# Nanobody designs against a Comamonadaceae blue light sensor protein

Target sequence: MNNEVLSQFAYHSTLAGGHGATCVGAIIKAARAFNATHGITGVLLFDGERFCQYIEGAPGALDTLVRRIRRDARHKDVVTLLHEPLYGGRRYPSWSMAFSDVDEDAIIGQMMASTPHAALALLKDRHLTLDIG

Starting nanobody (numbered sequentially, as is the target): DVQLQESGGGSVQAGGSLTLSCTASGLPYRGYAMGWYRQAPGKERELIATIFRGRGPTYKDSVQGRFIITRDNTGDNTKSTVTLQMNRLKPEDTAVYYCNTFNLYSGEHTWGQGTRVTVSS

Backbone model:
Amino acid sequence: MNNEVLSQFAYHSTLAGGHGATCVGAIIKAARAFNATHGITGVLLFDGERFCQYIEGAPGALDTLVRRIRRDARHKDVVTLLHEPLYGGRRYPSWSMAFSDVDEDAIIGQMMASTPHAALALLKDRHLTLDIG
Amino acid sequence: DVQLQESGGGSVQAGGSLTLSCTASGLPYRGYAMGWYRQAPGKERELIATIFRGRGPTYKDSVQGRFIITRDNTGDNTKSTVTLQMNRLKPEDTAVYYCNTFNLYSGEHTWGQGTRVTVSS
């Protein structure tokens, strides 16, 4: 088994004012294309107002993506949960999108009230039960 | 297939109110936004309001504060009903209003047949 060292990054953020569902759709489409091309895997969660994402991949490609995420004006209040090397292989087989409901499960709100490690554990635990498009 | 059933609309004098309703059925997952577009004669279809499930309504500036969009989802997530409460209507609100679903993952729209709203002076 190849035990290459990867990079991983996780964050939550808020959709910037003046942007709606079509903007989110455009973000998802662009992310899907870039991540497939560059071997980025993980999950993006959207709850109607906020994003939370975990991504992993080759350090160069991932760091390029992280800079793009931080510069993207379509969201604000970007809070880093994790930005570290990843040992032992990937945690996700592909990049996917998951959807939450603020009023029903409040998953991103719970993550925002948690420590970074607790938030990541919650995301991983809930990923198996989330609606994936 | 996502299916849309629209209701409401009609004629009202300026200053009046109307309510539009739309039920989407056959939703395969939670990742659908719903909303309303409108098209006045000779103009392009424009986005009026959108909402994702429980939060995140957005409005076109010209209707902000006058229109209220809400969404109610079934517990099994296969149906959703959106309601557009239109208050303090103006003649420039006259248009055909189209219910819309937007699949956030694929970028695909599904459109209703349209509901005419006429606001007279």
């Amino acid at each position: 088994m190849n035990n290459e060292v990867l990079s991983q990054f996780a964050y939550h953020s808020t959709l910037a004012g003046g942007h709606g569902a079509t903007c989110v759709g455009a973000i998802i489409k662009a992310a899907r294309a870039f991540n497939a091309t560059h071997g980025i895997t993980g999950v993006l969660l959207f709850d109607g107002e906020r994003f939370c994402q975990y991504i992993e991949g080759a350090p160069g490609a991932l760091d390029t993506l992280v800079r793009r995420i931080r510069r993207d004006a379509r969201h604000k209040d970007v809070v880093t949960l994790l930005h570290e090397p990843l040992y032992g292989g990937r945690r996700y087989p592909s990049w996917s999108m998951a959807f939450s409901d603020v009023d029903e499960d409040a998953i991103i709100g719970q993550m925002m009230a948690s420590t970074p490690h607790a938030a990541l554990a919650l995301l991983k635990d809930r990923h198996l039960t989330l609606d994936i498009g | 297939d996502v299916q849309l059933q629209e209701s409401g609309g009609g004629s009202v004098q300026a200053g009046g109110s109307l309510t539009l309703s739309c039920t989407a059925s056959g939703l395969p997952y939670r990742g659908y936004a719903m909303g309303w577009y409108r098209q006045a004669p000779g103009k392009e279809r424009e986005l009026i309001a959108t909402i994702f499930r429980g939060r995140g309504p957005t409005y076109k500036d010209s209707v902000q504060g006058r229109f209220i969009i809400t969404r109610d989802n079934t517990g099994d997530n296969t149906k959703s009903t959106v309601t557009l409460q239109m208050n303090r209507l103006k003649p420039e609100d006259t248009a055909v209003y189209y219910c819309n679903t937007f699949n956030l993952y694929s970028g695909e729209h599904t459109w209703g047949q349209g509901t005419r709203v006429t606001v007279s002076s």

All structures and effects on binding described here were computed, and none was tested experimentally.

## Design 1: arginine 55 to glycine, glycine 56 to serine, phenylalanine 102 to tyrosine, leucine 104 to isoleucine

Predicted affinity rose over the starting nanobody, making this design the incumbent. In CDR2, Gly55 gave up a salt bridge to target Glu49 but escaped the like charge of target Arg50, while Ser56 only grazed the surface. In CDR3, Tyr102 kept the contacts with target helix residues Ala21, Thr22 and Gly25, and Ile104 traded target Val24, Phe46 and Phe99 for Ile28. No single mutation could be credited.

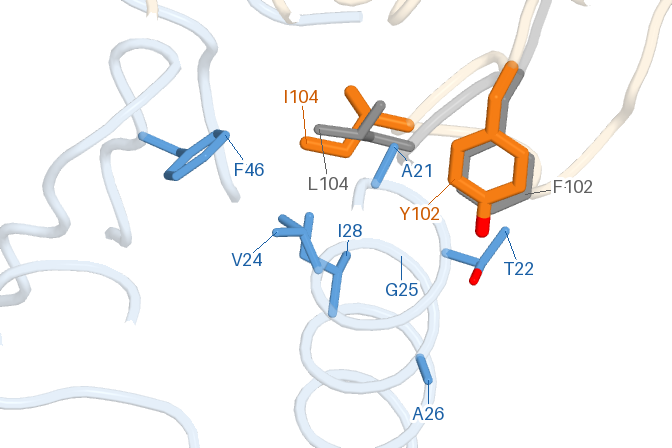
Leucine 104 to isoleucine and phenylalanine 102 to tyrosine near target Ala21, Gly25 and Ile28, with old side chains gray, new ones orange and target residues blue. Dashes in these pictures mark polar contacts in a single prediction; only those that persist from model to model count as bonds in the text.

## Design 2: arginine 30 to tyrosine, glycine 54 to proline, tyrosine 105 to tryptophan

The calculation disfavored this design against the incumbent. Tyr30 in CDR1 kept a backbone hydrogen bond to target Asp131 but could not replace arginine's salt bridge to target Glu104. Pro54 in CDR2 made no lasting contact. Trp105 in CDR3 touched more of the target, including Ile28 and Trp95, yet lost the hydrogen bonds to the Phe99 and Asp131 backbones. The lost polar contacts may have outweighed the added packing.

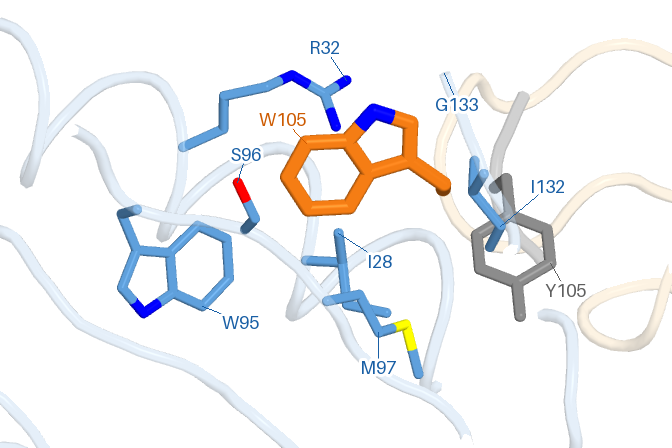
Tyrosine 105 to tryptophan near target Ile28, Arg32, Trp95 and Met97.

## Design 3: tyrosine 29 to phenylalanine, phenylalanine 52 to leucine, glycine 54 to asparagine

This design came out far behind in the prediction, with no reliable binding arrangement to inspect. In the incumbent, Tyr29 of CDR1 and Gly54 only brushed the target, whereas Phe52 of CDR2 lay against target Ala21, Val24, Phe46, Gly48 and Phe99. Losing that ring was the likeliest cause.

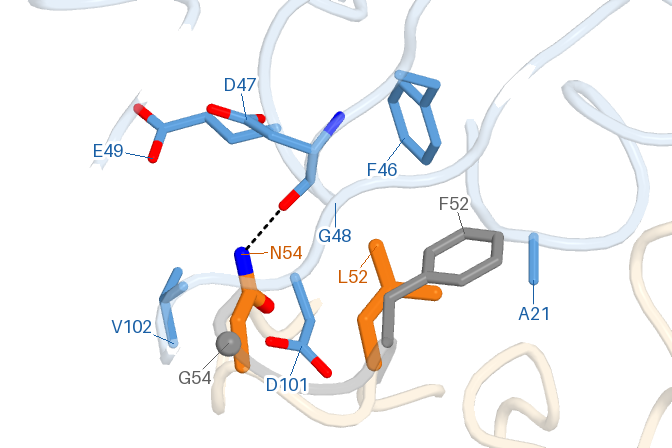
Phenylalanine 52 to leucine and glycine 54 to asparagine near target Ala21, Phe46, Gly48 and Asp101.

## Design 4: tyrosine 29 to phenylalanine, phenylalanine 52 to leucine, tyrosine 102 to phenylalanine

Predicted affinity fell sharply. Leu52 reached only target Ala21 and Phe46, suggesting that it was too small to cover the hydrophobic patch. Phe29 had no stable contact, and Phe102 sat on the target helix as tyrosine had.

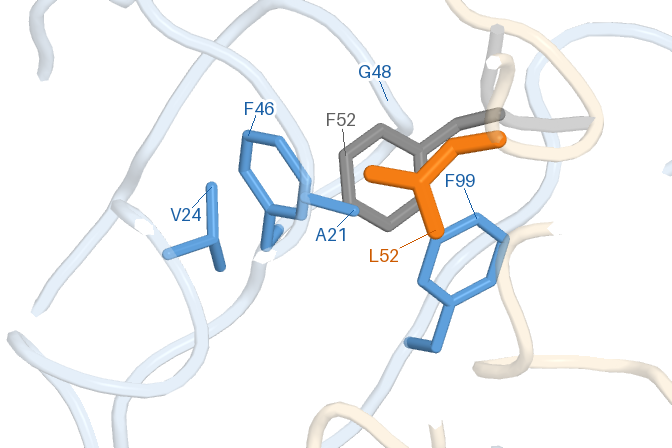
Phenylalanine 52 to leucine near target Ala21, Val24, Phe46 and Phe99.

## Design 5: arginine 30 to aspartate, glycine 55 to serine, isoleucine 104 to leucine

The calculation strongly disfavored this combination. Asp30 lost arginine's packing and salt bridge and put a negative charge beside target Asp131, a plausible source of repulsion. Ser55 hydrogen-bonded to the backbone of target Gly48, and Leu104 moved from target Ile28 to Val24 and Phe99.

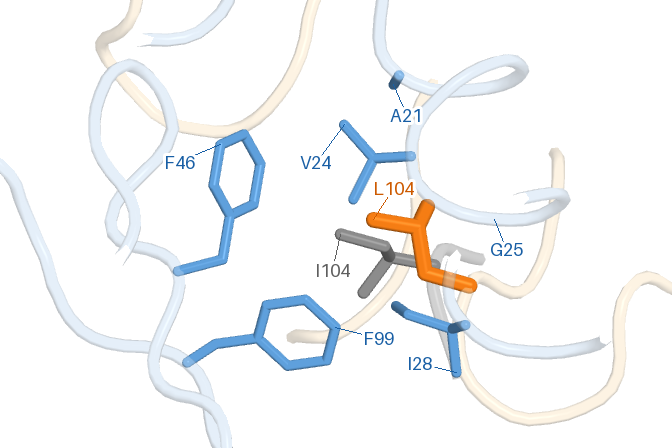
Isoleucine 104 to leucine near target Val24, Ile28 and Phe99.

## Design 6: isoleucine 104 to leucine

On its own, this mutation came out ahead in the prediction and gave a new incumbent. Leucine, which branches farther from the backbone, exchanged target Ile28 for Ala21, Val24 and Phe99, perhaps fitting that hollow better in this background. The loss in design 5 therefore probably came from the binder's Asp30, Ser55 or both.

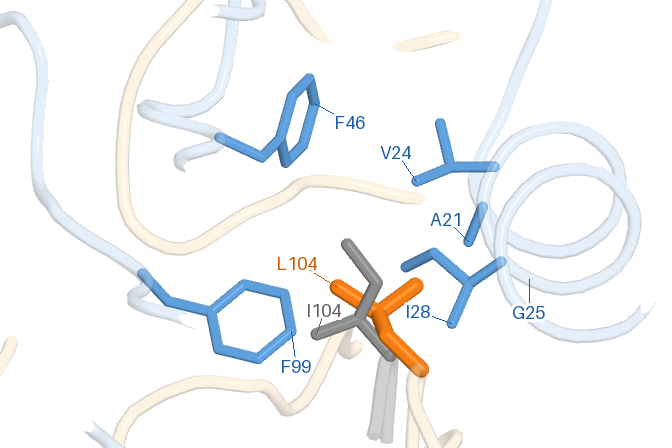
Isoleucine 104 to leucine beside target Ala21, Val24, Ile28 and Phe99.

## Design 7: glycine 107 to tyrosine

Predicted affinity was essentially unchanged, so design 6 remained the incumbent. Where glycine in CDR3 had made no regular contact, tyrosine lay along target Gly25, Ile28 and Lys29 and hydrogen-bonded to Arg32. Meanwhile CDR1 lost packing against target Asp131 and Ile132, which may have offset the gain.

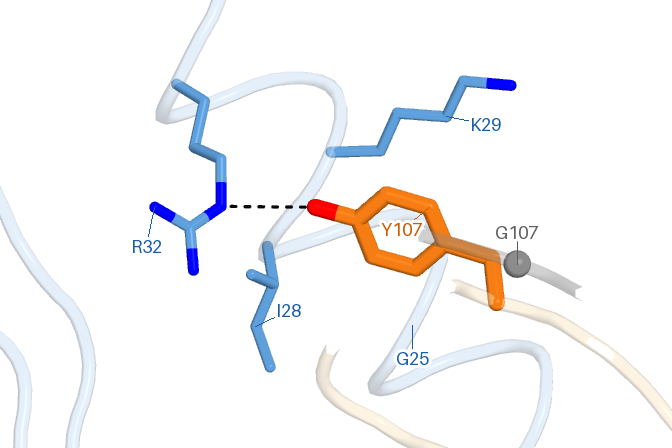
Glycine 107 to tyrosine near target Gly25, Ile28, Lys29 and Arg32.

## Design 8: glycine 55 to arginine, leucine 104 to isoleucine, glycine 107 to tyrosine

This design finished behind the incumbent in the prediction. Arg55 formed salt bridges with target Asp47 and Glu49, though close to the positive Arg50. Ile104 kept target Val24 and swapped Ala21 and Phe99 for Ile28, and Tyr107 again lay along the helix. The binder's Phe52 lost target Leu15 and Val24 but gained Phe99. These contacts did not clearly explain the decline.

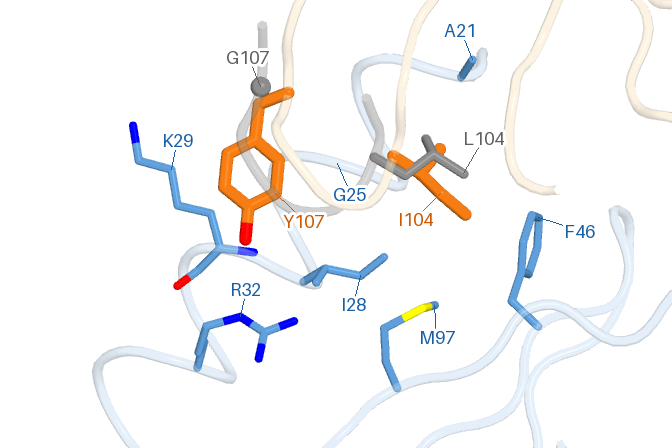
Leucine 104 to isoleucine and glycine 107 to tyrosine near target Gly25, Ile28 and Lys29.

## Design 9: glycine 55 to arginine, leucine 104 to isoleucine, tyrosine 105 to serine

The calculation favored this design, which replaced design 6 as the incumbent. Arg55 made the same salt bridges, and Ile104 now reached target Val24, Ile28, Phe46 and Met97. Ser105 kept tyrosine's backbone hydrogen bond to target Arg32, added a side-chain one, and bonded to the Gly133 backbone. The binder's Tyr29 gained target Met97 and Gly133. Since design 8 shared the other two mutations, the small serine plausibly helped by making room for its neighbors, although it was never tried alone.

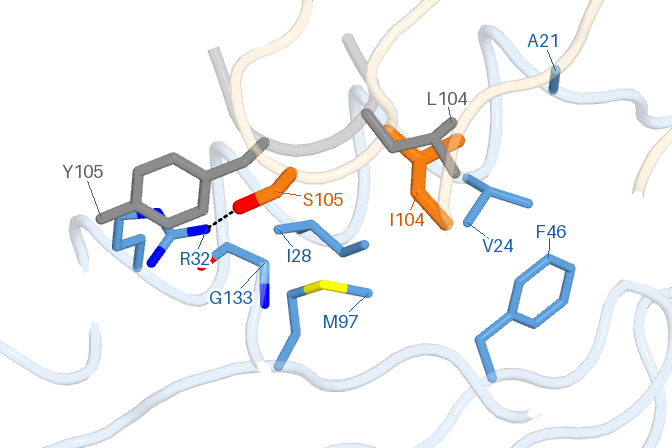
Leucine 104 to isoleucine and tyrosine 105 to serine near target Ile28, Arg32, Met97 and Gly133.

## Design 10: phenylalanine 52 to tyrosine, glycine 54 to proline, arginine 55 to leucine, isoleucine 104 to valine

Predicted affinity dropped steeply, and the nanobody shifted on the target. Tyr52 held only target Ala21 and Phe46, while Pro54 met Gly48 and Glu49. Leu55, unable to form salt bridges, lay against target Leu15 and Gly20. The shorter Val104 touched just target Val24 and Phe99. With so much rearranged, the cause could not be isolated.

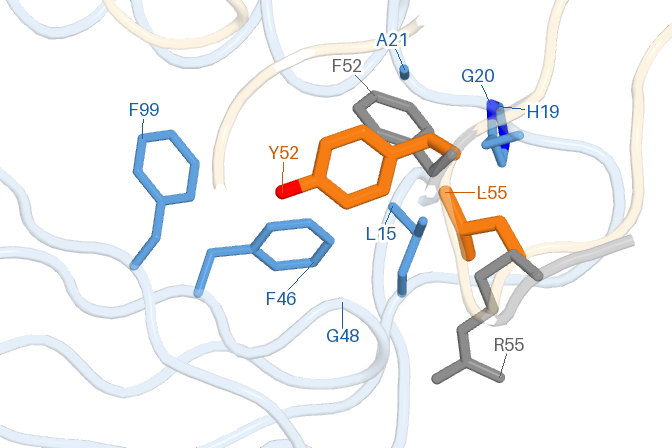
Arginine 55 to leucine and phenylalanine 52 to tyrosine near target Leu15, Gly20 and Phe46, with the old binder overlaid on the new pose.

## Design 11: phenylalanine 52 to isoleucine, glycine 54 to proline, tyrosine 102 to lysine

The prediction put this design far behind and yielded no trustworthy complex. Two rings that had packed on the target were gone, one from the patch around its Phe46 and one from its helix. Proline may also have constrained CDR2.

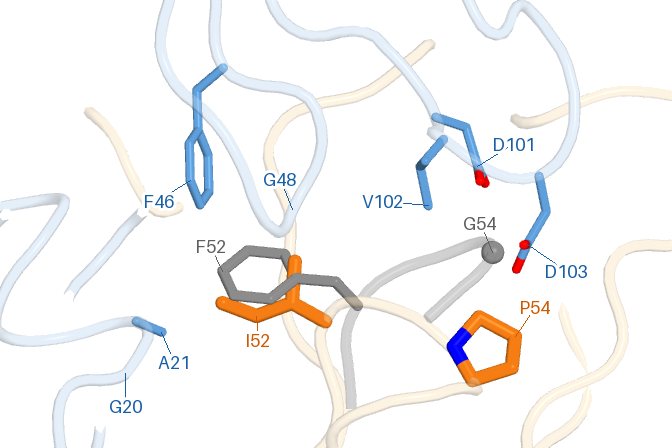
Phenylalanine 52 to isoleucine and glycine 54 to proline near target Ala21, Phe46, Gly48 and Asp101.

## Design 12: arginine 53 to phenylalanine, tyrosine 102 to serine, isoleucine 104 to leucine

These mutations were heavily disfavored by the calculation. Phe53 in CDR2 still touched target Asp101 but forfeited the salt bridges to it and to target Glu104. Ser102 hydrogen-bonded to the backbone of target Thr22 while losing Ala21 and Gly25. Leu104 packed on target Val24, Phe46 and Phe99. Leucine had been acceptable there before, so the other two mutations were likelier causes.

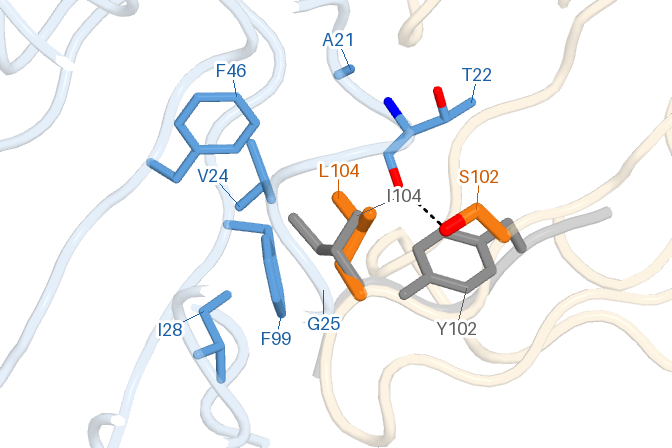
Isoleucine 104 to leucine and tyrosine 102 to serine near target Thr22, Val24, Gly25 and Phe46.

## Design 13: arginine 55 to glycine, tyrosine 102 to isoleucine, histidine 109 to glutamate

A large fall in predicted affinity followed. Gly55 lost the salt bridges to target Asp47 and Glu49, Ile102 no longer reached target Gly25, and Glu109 in CDR3 lost histidine's faint contact with target Thr22. Earlier incumbents had carried Gly55, so the missing ring at binder position 102 may have mattered more.

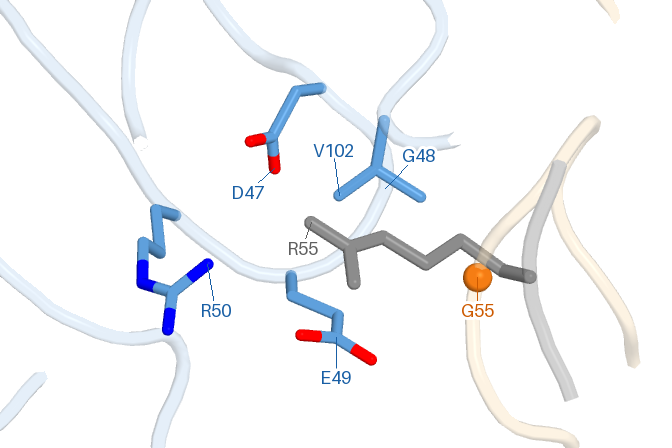
Arginine 55 to glycine near target Asp47, Glu49 and Arg50.

## Design 14: proline 28 to threonine, tyrosine 102 to phenylalanine, glycine 107 to tyrosine

Predicted affinity rose, and this design became the incumbent. Thr28 in CDR1, like proline, stayed clear of the target. Phe102 kept target Ala21, Thr22 and Gly25, suggesting that the hydroxyl was dispensable. Tyr107 added packing on target Gly25, Ala26 and Lys29. Because Tyr107 alone had been neutral, any benefit from it probably depended on the surrounding residues.

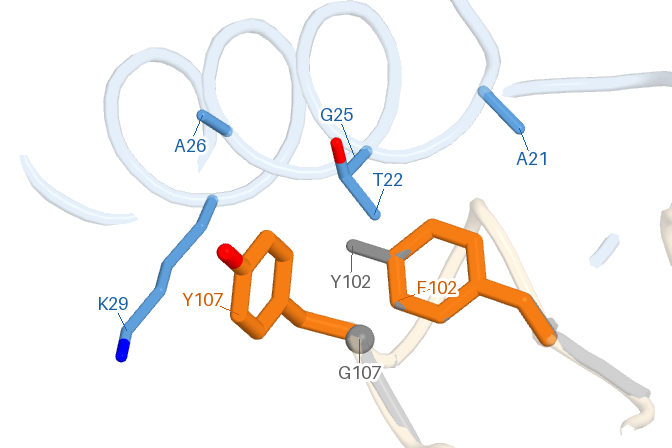
Tyrosine 102 to phenylalanine and glycine 107 to tyrosine near target Ala21, Thr22, Gly25, Ala26 and Lys29.

## Design 15: tyrosine 29 to asparagine, arginine 30 to lysine, arginine 55 to histidine, serine 105 to tyrosine

This design came out behind in the prediction. Tyr29 had covered target Met97, Phe99 and Asp131 through Gly133; Asn29 scarcely reached Asp131, and Tyr105 took over that surface, giving up serine's side-chain bond to target Arg32. Lys30 kept the salt bridge to target Glu104 but not to Asp131. His55 replaced its predecessor's salt bridges with a hydrogen bond to target Glu49. Weaker charge pairing may explain the decline.

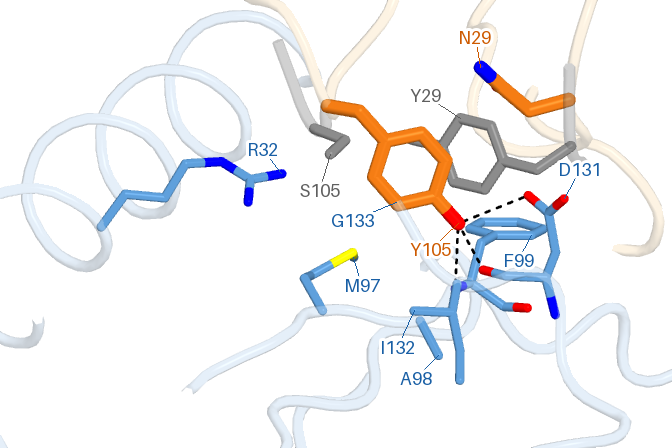
Serine 105 to tyrosine and tyrosine 29 to asparagine near target Arg32, Met97, Phe99 and Asp131.

## Design 16: glycine 31 to lysine, arginine 53 to leucine, tyrosine 107 to isoleucine

The calculation strongly disfavored this design and found no dependable placement for it. Leu53 removed the charge that had paired with target Asp101 and Glu104, Ile107 removed a ring from the target helix, and Lys31 added bulk in CDR1 near target Phe99. Any of these could have contributed.

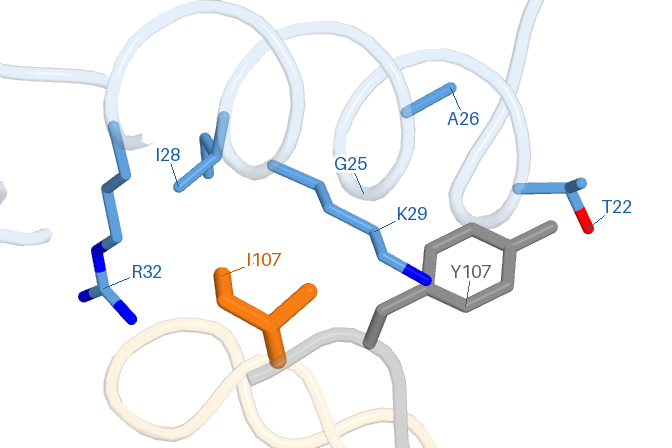
Tyrosine 107 to isoleucine near target Gly25, Ala26 and Lys29.

## The resulting nanobody

Design 14 was the best overall, far ahead of the start in the prediction and with a confidently modeled interface. It carried five net mutations: proline 28 to threonine, glycine 56 to serine, leucine 104 to isoleucine, tyrosine 105 to serine and glycine 107 to tyrosine.

Final sequence: DVQLQESGGGSVQAGGSLTLSCTASGLTYRGYAMGWYRQAPGKERELIATIFRGRSPTYKDSVQGRFIITRDNTGDNTKSTVTLQMNRLKPEDTAVYYCNTFNISSYEHTWGQGTRVTVSS

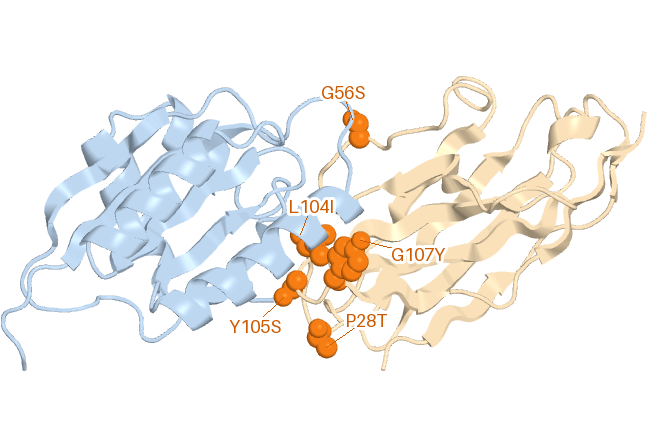
The final complex, with the target pale blue, the binder pale orange and side chains that differ from the start as orange spheres.

## What the predictions favored

The predictions favored a hydrophobic center: binder Phe52 against target Phe46 and Phe99, isoleucine or leucine at binder position 104 beside target Val24, and phenylalanine or tyrosine at binder position 102, where target Gly25 left room for a ring on the helix.

Around it, they favored binder Arg30 and Arg53 facing target Asp101, Glu104 and Asp131. Binder Arg55 paired with target Asp47 and Glu49, though glycine was also workable. The best arrangement had binder Ser105 hydrogen-bonded to target Arg32 and Gly133, with binder Tyr29 covering target Met97 and Phe99. Binder Tyr107 added helix contacts without a consistent benefit.

The predictions argued against replacing the binder's Phe52 or Arg53, a nonaromatic residue at its position 102, an acid at 30 and proline at 54. Each was tried only alongside other mutations, so these warnings remained inferences.